The target is an acylphosphatase from the Bacteroidota/Chlorobiota group, a small enzyme that hydrolyzes acyl phosphates. The binding site spans a helical face and its neighboring loops, and the binder is an antibody Fv.

Target sequence: MDELARAEFIVMGHVQGVGFRYFVYQNAVMLNLKGYVSNLMNGNVQVVVEGPKDAIEQLRKKLNQGPLHSYVQSIEFTYLDYKNEFDGFSIK

Starting design: VH: QVQLLQSGAELVRPGSSVKISCKASGYTFTDYLMHWVKQRPGQGLEWIGQILPGNGNTHYNGNFRDKATLTADKSSSTAYMHLSSLTSEDSAVYFCARFIDFRTGESYWGQGTLVTVSA VL: DIQMTQSPASLSVSVGETVTITCRASENIDGDLIWYQQKQGKSPQLLVYAAKFLADGVPSRFSGSGSGTQYSLKINSLQSEDFGSYYCQHLSSPPFTFGAGTKLEIK

A model of the two together, with the target as the first chain:
């Protein structure tokens, strides 16, 4: 039985303008995760997800790889209270 | 080695339906979104929708929500698009596609399926 | 929904000329833009992704640029094999719409 969780990733590095949001979208949909990805004004990428905890950890591994032209310097990962807030995964 | 092979041309009557297939090979079918695109003769490209074959989740362009139904058969690695209540406006070439894999820079399109709706 | 306005609709040009095709998005797409080339009777072929990266095997005479809502595809020193239609597509949010296309005819 997979525990349902909510998490936030803040992805730092050269991560905007390289297809990062669509990369996240495709991986999150593959992992049956719900939530969203957005570009932050400071150059970071924010990802908020809800779903099985093991699927969230798999997404974490994918984010460290990133798209071909990206450079992921670091990721801030935080578990949050699960809210069942989303009915799909969106790009914002 | 990735290949998207579509079913052959269809000549159909108004008011009928048609089901187009797209057989995938050379990659893990369940791991990538499959997109469908319409192109009327001499016209541009129009996004119909997408399906993730692994779980059957779909998202449609609102213009096609009452026209197209996307399904996938994991065992045969085949995606399907069903078009209902056909009119002459549905006469087009229809493509299946993987638009872009940002890890590889690769894009793959089927060869297209011509649907002709004729009285 | 994000609309893509592509111009010009068509061009007749000679080999060796430089061509610029533009796409304007109705809202910011943050560089999530693809360019395709389509030969008559064929499926679209990827030219440029993320607005500026050339797909493998695409000649360096092609280049993509732009940010925000304004994007361009430039073809330097046009070759006879470059005739066909060109389309932009955004990948910012569904629906993933295309520009209306540019038909490039070689004299």

Heavy and light chain residues carry the prefixes H: and L:, and target residues have none. Numbering is sequential along each chain and follows no antibody scheme. All structures and binding changes come from computation, and none is measured in the laboratory.

The helical face presents R21, Y22, F23, Y25, Q26, V29 and M30, and the adjacent loops include G17 to G19 and G66 to H69. Initially, the heavy chain covers V29, M30 and the stretch from G66 to L68, the light chain meets V18, R21, N39 and H69, and both engage Y22 and Y25. Each variant is built on the running best and compared with it.

## Variant 1: L:D32W

Predicted affinity falls sharply with L:D32W. The original CDR-L1 aspartate forms a salt bridge with R21, whereas the variant cannot be placed reliably on the target. Lost charge pairing and the bulk of tryptophan are both plausible causes. The starting design remains the running best.

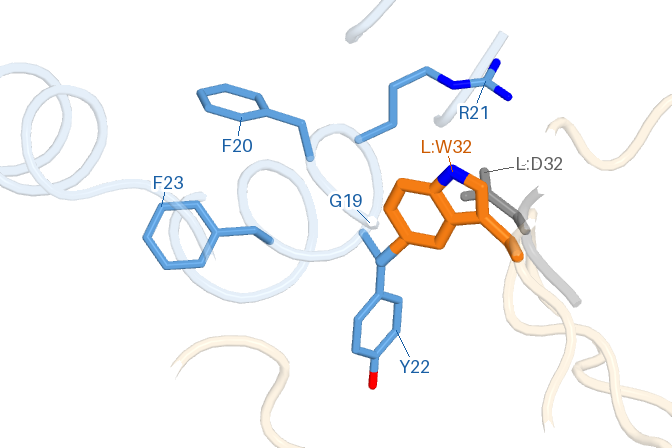
The L:D32W swap is shown near R21 and Y22, with the old side chain gray, the new one orange and target residues blue. These views use one predicted model apiece and draw its polar contacts as dashes; the description keeps to bonds found in a majority of the models.

## Variant 2: L:F53N

L:F53N is disfavored by the calculation and is dropped. The CDR-L2 phenylalanine lies against V18 and H69, but asparagine retains only H69, and H:I100 also loses Y22. A small polar amide probably covers the nonpolar V18 less well than a ring does.

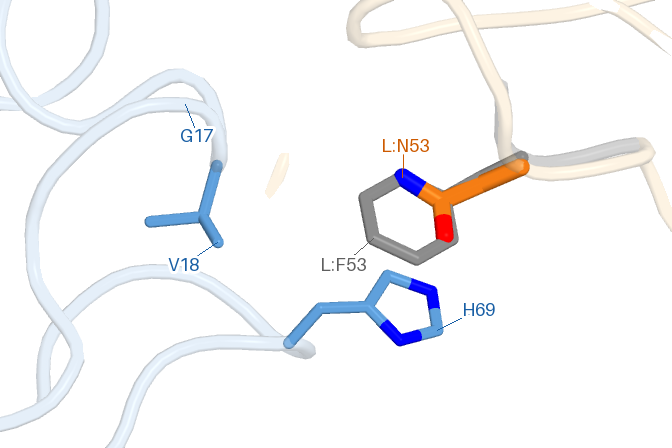
L:F53N is shown with G17, V18 and H69.

## Variant 3: H:R103G

Predicted affinity is essentially unchanged by H:R103G, which is not kept. In CDR-H3, arginine rests against F23 and hydrogen-bonds to the G66 backbone. Glycine only grazes F23, P67 and L68, and H:I100 loses Y22. The arginine's contacts therefore appear to contribute little overall.

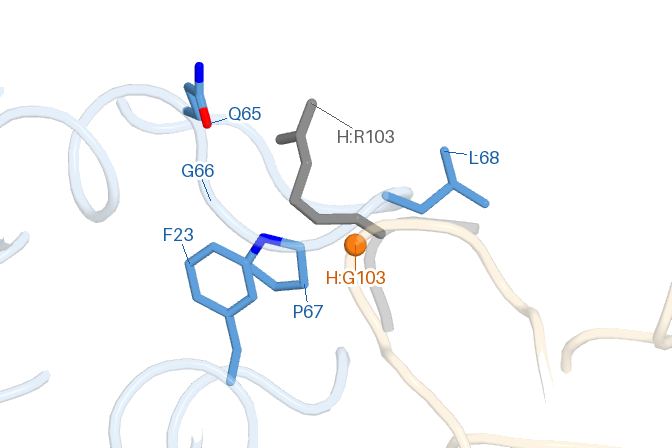
H:R103G is shown beside F23 and the stretch from Q65 to L68.

## Variant 4: H:H35Y

The H:H35Y variant is expected to be a stronger binder and becomes the running best. Both histidine and tyrosine hydrogen-bond to Y22 from this CDR-H1 position. Nearby, H:L33 shifts from Y25 to V29, while H:L52 loses V29 and H:I100 loses Y22. The larger ring may fit better, but the contacts offer no clear explanation for the gain.

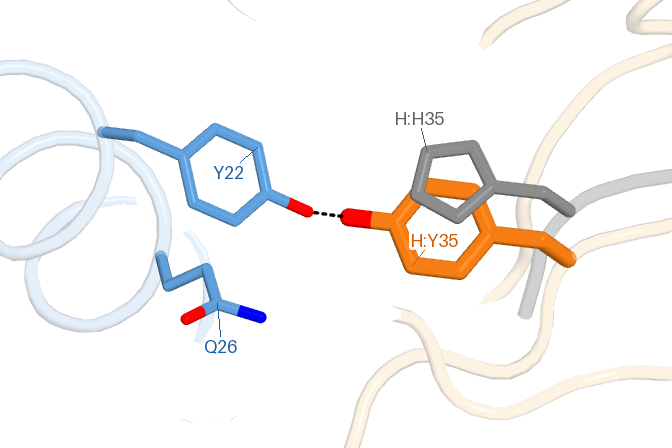
H:H35Y is shown with Y22 and Q26.

## Variant 5: L:L91I

With L:L91I, predicted affinity falls steeply, and leucine is retained. Both isomers contact Y22 from CDR-L3, and H:F99 even gains contact with that ring, so the contacts do not account for the loss. Isoleucine branches closer to the backbone, which may suit this position poorly.

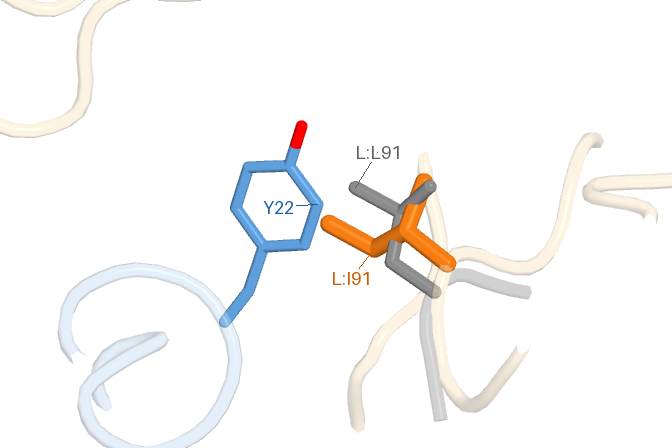
L:L91I is shown next to Y22.

## Variant 6: H:Y32G

The calculation disfavors H:Y32G, leaving the running best unchanged. Neither residue does more than brush M30. However, H:Y35 loses its hydrogen bond to Y22 and L:F96 loses contact with that ring, although H:F99 gains it. The tyrosine may support the shape of CDR-H1, which flexible glycine would loosen.

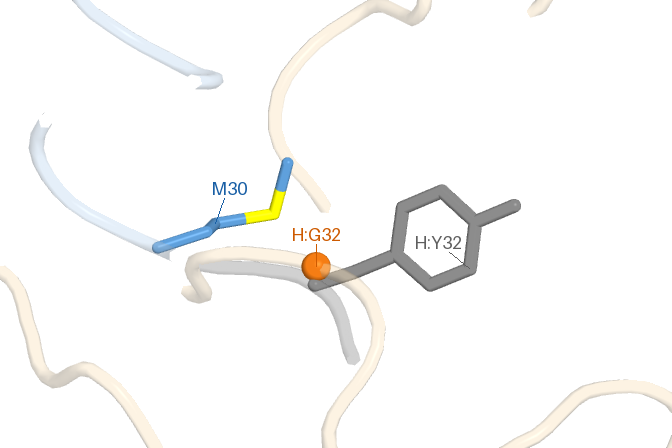
H:Y32G is shown near M30.

## Variant 7: H:D101F and L:L91S

Combining H:D101F with L:L91S gives what is expected to be a much weaker binder, and neither swap is kept. Position H:101 stays at the fringe of Q26, and serine at L:91 still meets Y22, but H:F102 loses G19 and P67. A disturbed CDR-H3 or reduced nonpolar cover for Y22 could be responsible, and the two swaps cannot be separated.

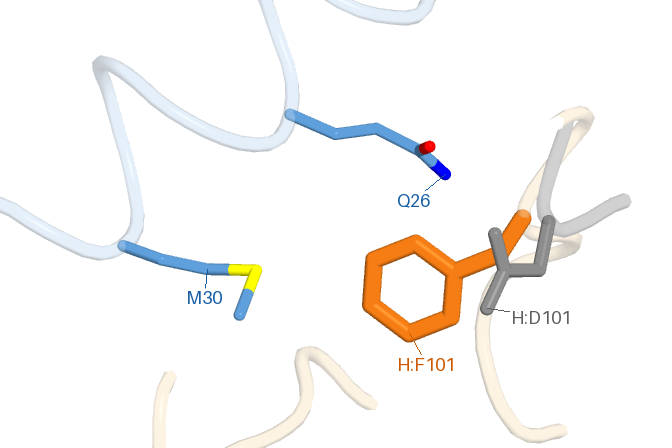
H:D101F is shown with Q26 and M30.

## Variant 8: H:F102Y and L:A50D

Predicted affinity falls when H:F102Y accompanies L:A50D, so both are discarded. Tyrosine preserves the phenylalanine's contacts with G19, Y22, F23, P67 and the L68 backbone, and adds V18. Aspartate keeps the alanine's contact with V18 and hydrogen-bonds to the V18 and G19 backbone, while L:K52 bonds to that of G17.

In exchange, L:I29 and L:D30 lose their hydrogen bonds to R21 and N39, respectively, and L:F53 loses V18. The new bonds may not repay these losses and the cost of stripping water from polar groups.

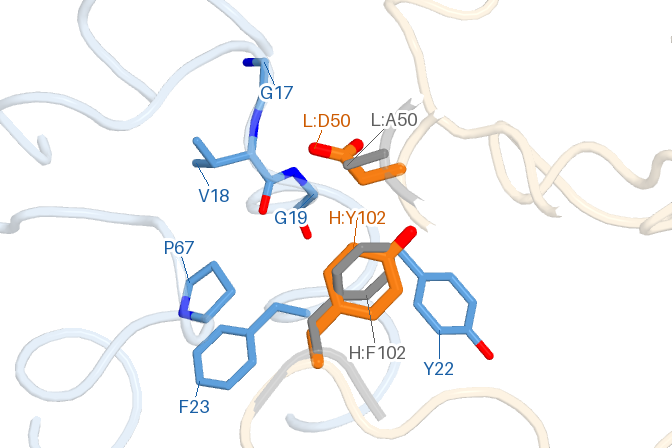
H:F102Y and L:A50D are shown with V18, G19, Y22, F23 and P67.

## Variant 9: H:F99N and H:F102T

The pair H:F99N and H:F102T is strongly disfavored by the calculation and is not adopted. Position H:99 remains marginal to Y22 and Q26. Threonine at H:102 keeps Y22 and the backbone bond with L68 and adds a hydrogen bond to Q26, but gives up G19, F23 and P67. Lost aromatic coverage is a plausible cause, though H:F99N may contribute too.

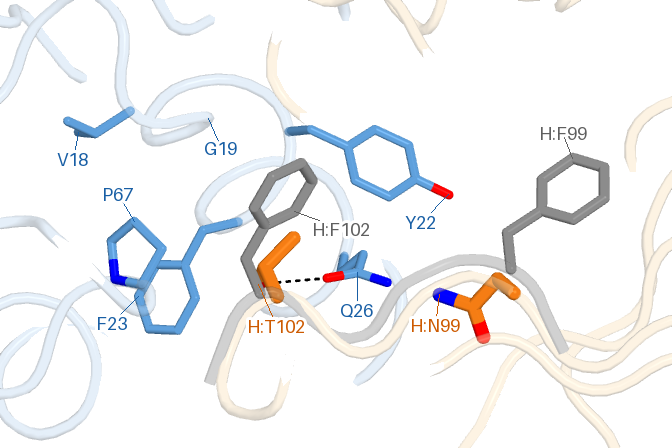
H:F99N and H:F102T are shown with G19, Y22, F23, Q26 and P67.

## Variant 10: L:D30Y and L:S93I

A large fall in predicted affinity follows L:D30Y with L:S93I, and the running best stands. Tyrosine forfeits the aspartate's salt bridge with R21 and hydrogen bond to N39, instead leaning on N39 and bonding backbone to backbone with G17. Isoleucine reaches K92, where serine only skimmed I91. Heavy chain contacts also rearrange, with H:Y35 losing its bond to Y22. The missing salt bridge may matter, but neither swap is tested alone.

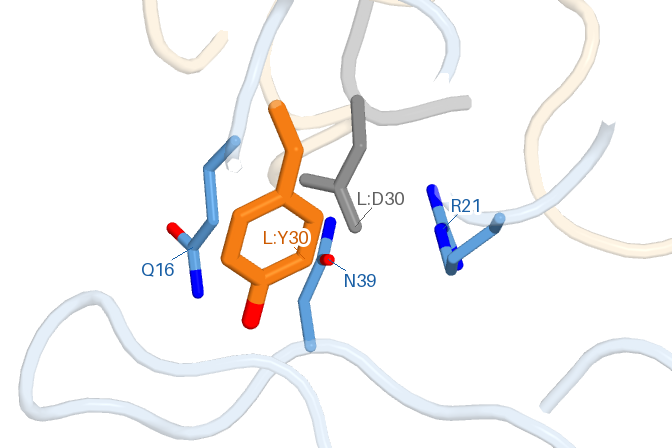
L:D30Y is shown with Q16, R21 and N39.

## Variant 11: L:L91R and L:F96L

The variant carrying L:L91R and L:F96L is expected to be a far weaker binder and is set aside. Both original residues contact Y22, and L:F96 also meets Y25. After the swaps, no dependable binding arrangement emerges. Adding a charge and removing a ring probably disrupts the nonpolar surface around these tyrosines.

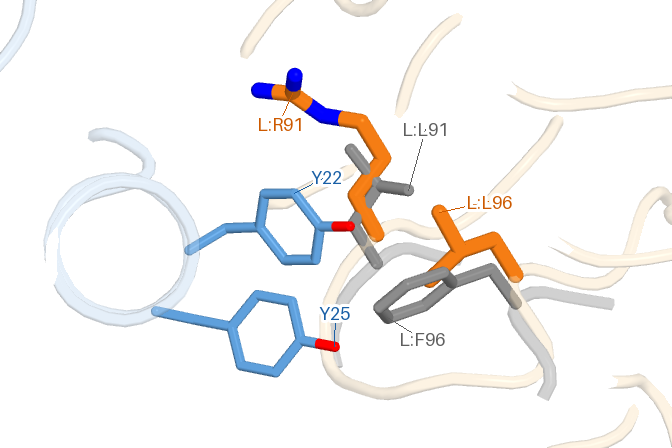
L:L91R and L:F96L are shown with Y22 and Y25.

## Variant 12: H:L52M

Predicted affinity rises markedly with H:L52M, making this variant the running best. Leucine at this CDR-H2 position contacts only M30, whereas methionine spans V29 and M30. H:N55 gains a hydrogen bond to the V29 backbone, and H:L33 moves from V29 to Y25 and Q26. The longer, unbranched side chain plausibly molds to this nonpolar patch and lets its neighbors settle against the helix.

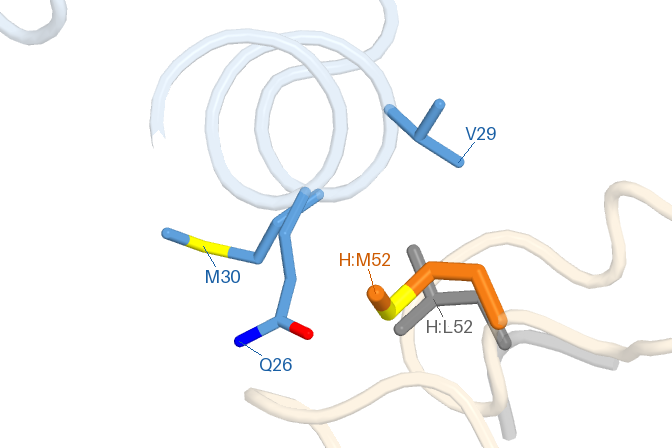
H:L52M is shown with Q26, V29 and M30.

## Variant 13: H:L33F and H:Y35H

Together, H:L33F and H:Y35H are favored by the calculation, and both enter the running best. Phenylalanine keeps Y25 and Q26, adds V29, and hydrogen-bonds to Q26 through its backbone. The restored histidine still bonds to Y22. H:Y32 and H:M52 gain Q26 and H:D31 gains M30, while H:N57 loses a hydrogen bond to N32 and L:D30 lies less closely against R21.

Broader coverage of the helix may explain the gain. Since tyrosine at H:35 was favored earlier, the preference there may depend on its neighbors, but neither swap is isolated here.

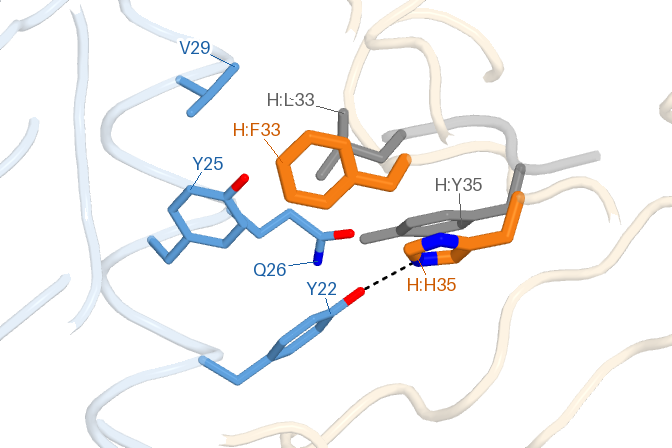
H:L33F and H:Y35H are shown with Y22, Y25, Q26 and V29.

## Variant 14: H:D31L

H:D31L leaves predicted affinity about level and is not carried forward. Aspartate and leucine both lie against M30, and L:D30 regains closer contact with R21. This CDR-H1 position may be too exposed for a nonpolar side chain to add much.

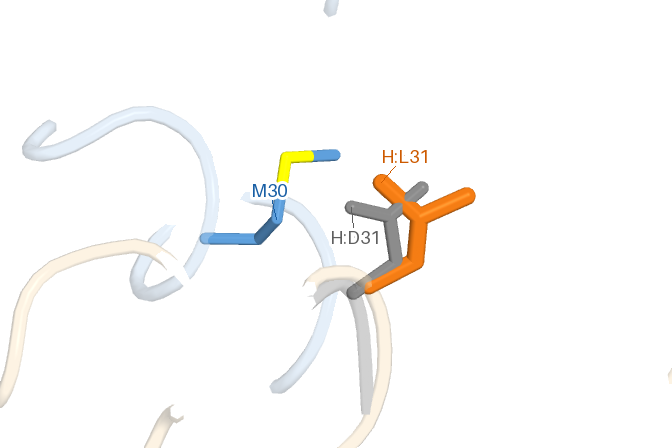
H:D31L is shown beside M30.

## Variant 15: H:R103L

The calculation is largely indifferent to H:R103L, so arginine stays. Leucine keeps F23 and trades the hydrogen bond to G66 for contact with Q65, while L:D30 again draws closer to R21. As with glycine, the result suggests that this position needs neither the charge nor the hydrogen bond.

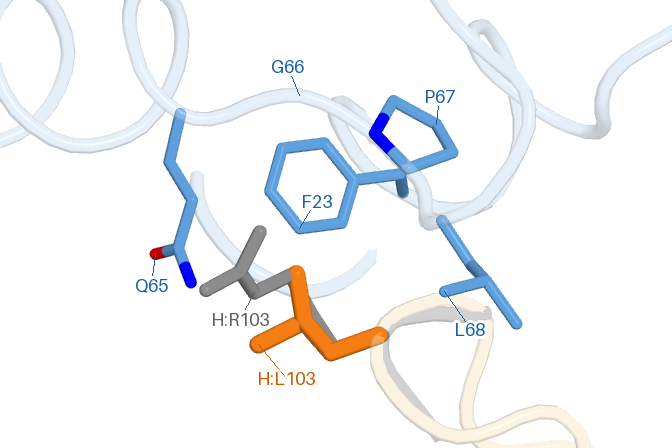
H:R103L is shown with F23, Q65 and G66.

## Variant 16: H:T104I and L:S93T

No appreciable change in predicted affinity comes from H:T104I with L:S93T, and neither is retained. Before and after, H:104 has only glancing contact with L68, as does L:93 with I91. Both seem too peripheral for these modest swaps to matter.

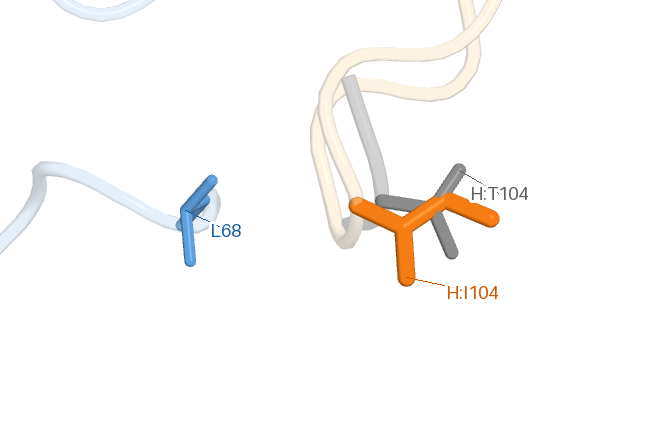
H:T104I is shown near L68.

## Variant 17: H:G105A

With H:G105A, predicted affinity holds roughly steady, and the running best is unchanged. Glycine and alanine both sit at the edge of L68, so the added methyl group apparently finds little to bury. H:N55 loosens against N32 and H:F102 loses V18, with no evident penalty.

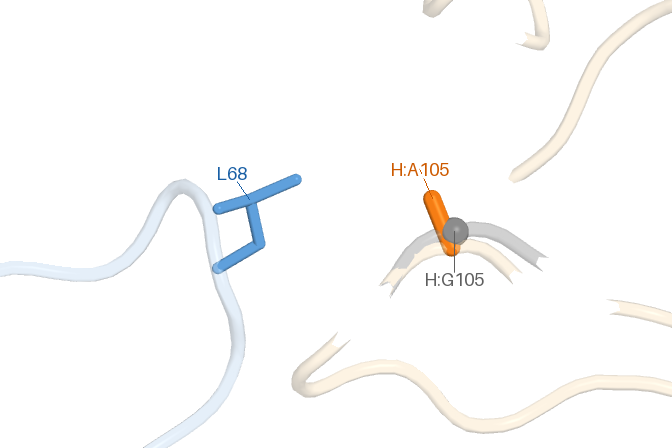
H:G105A is shown near L68.

## What the predictions favor

The best design overall is variant 13, which differs from the start by H:L33F and H:L52M, with H:35 back at histidine. It is expected to be a much stronger binder than the start, and its interface is modeled with confidence.

Final design: VH: QVQLLQSGAELVRPGSSVKISCKASGYTFTDYFMHWVKQRPGQGLEWIGQIMPGNGNTHYNGNFRDKATLTADKSSSTAYMHLSSLTSEDSAVYFCARFIDFRTGESYWGQGTLVTVSA VL: DIQMTQSPASLSVSVGETVTITCRASENIDGDLIWYQQKQGKSPQLLVYAAKFLADGVPSRFSGSGSGTQYSLKINSLQSEDFGSYYCQHLSSPPFTFGAGTKLEIK

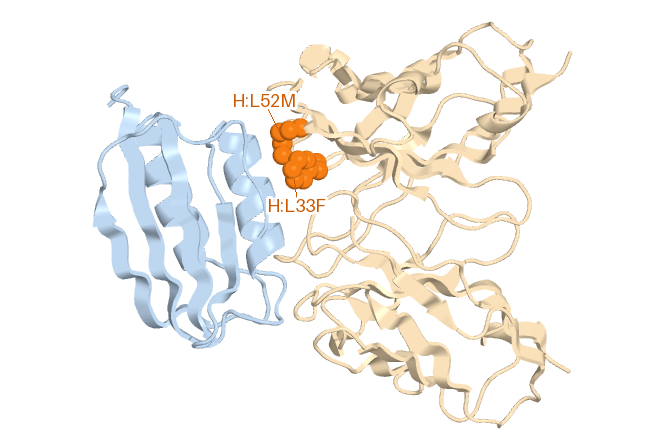
The final complex is shown with the target pale blue, the binder pale orange and side chains that differ from the start as orange spheres.

The predictions favor broad nonpolar coverage of the helix from Y25 to M30, with flexible methionine at H:52 and, alongside histidine at H:35, phenylalanine at H:33. Around Y22, they favor a hydrogen-bonding ring at H:35 and leucine specifically at L:91. The rings of L:F96 and H:F102 also appear worth keeping, although both are changed only in paired swaps. R21 is best met by aspartate at L:32 and probably L:30, V18 by phenylalanine at L:53, and H:Y32 seems to provide structural support.

Positions H:31, H:103, H:104 and H:105 tolerate the swaps tried without predicted gain. The calculations argue against replacing the acidic partners of R21 with bulky rings, reshaping the nonpolar surface around Y22, and trading aromatic coverage for small polar side chains, even when a new hydrogen bond forms.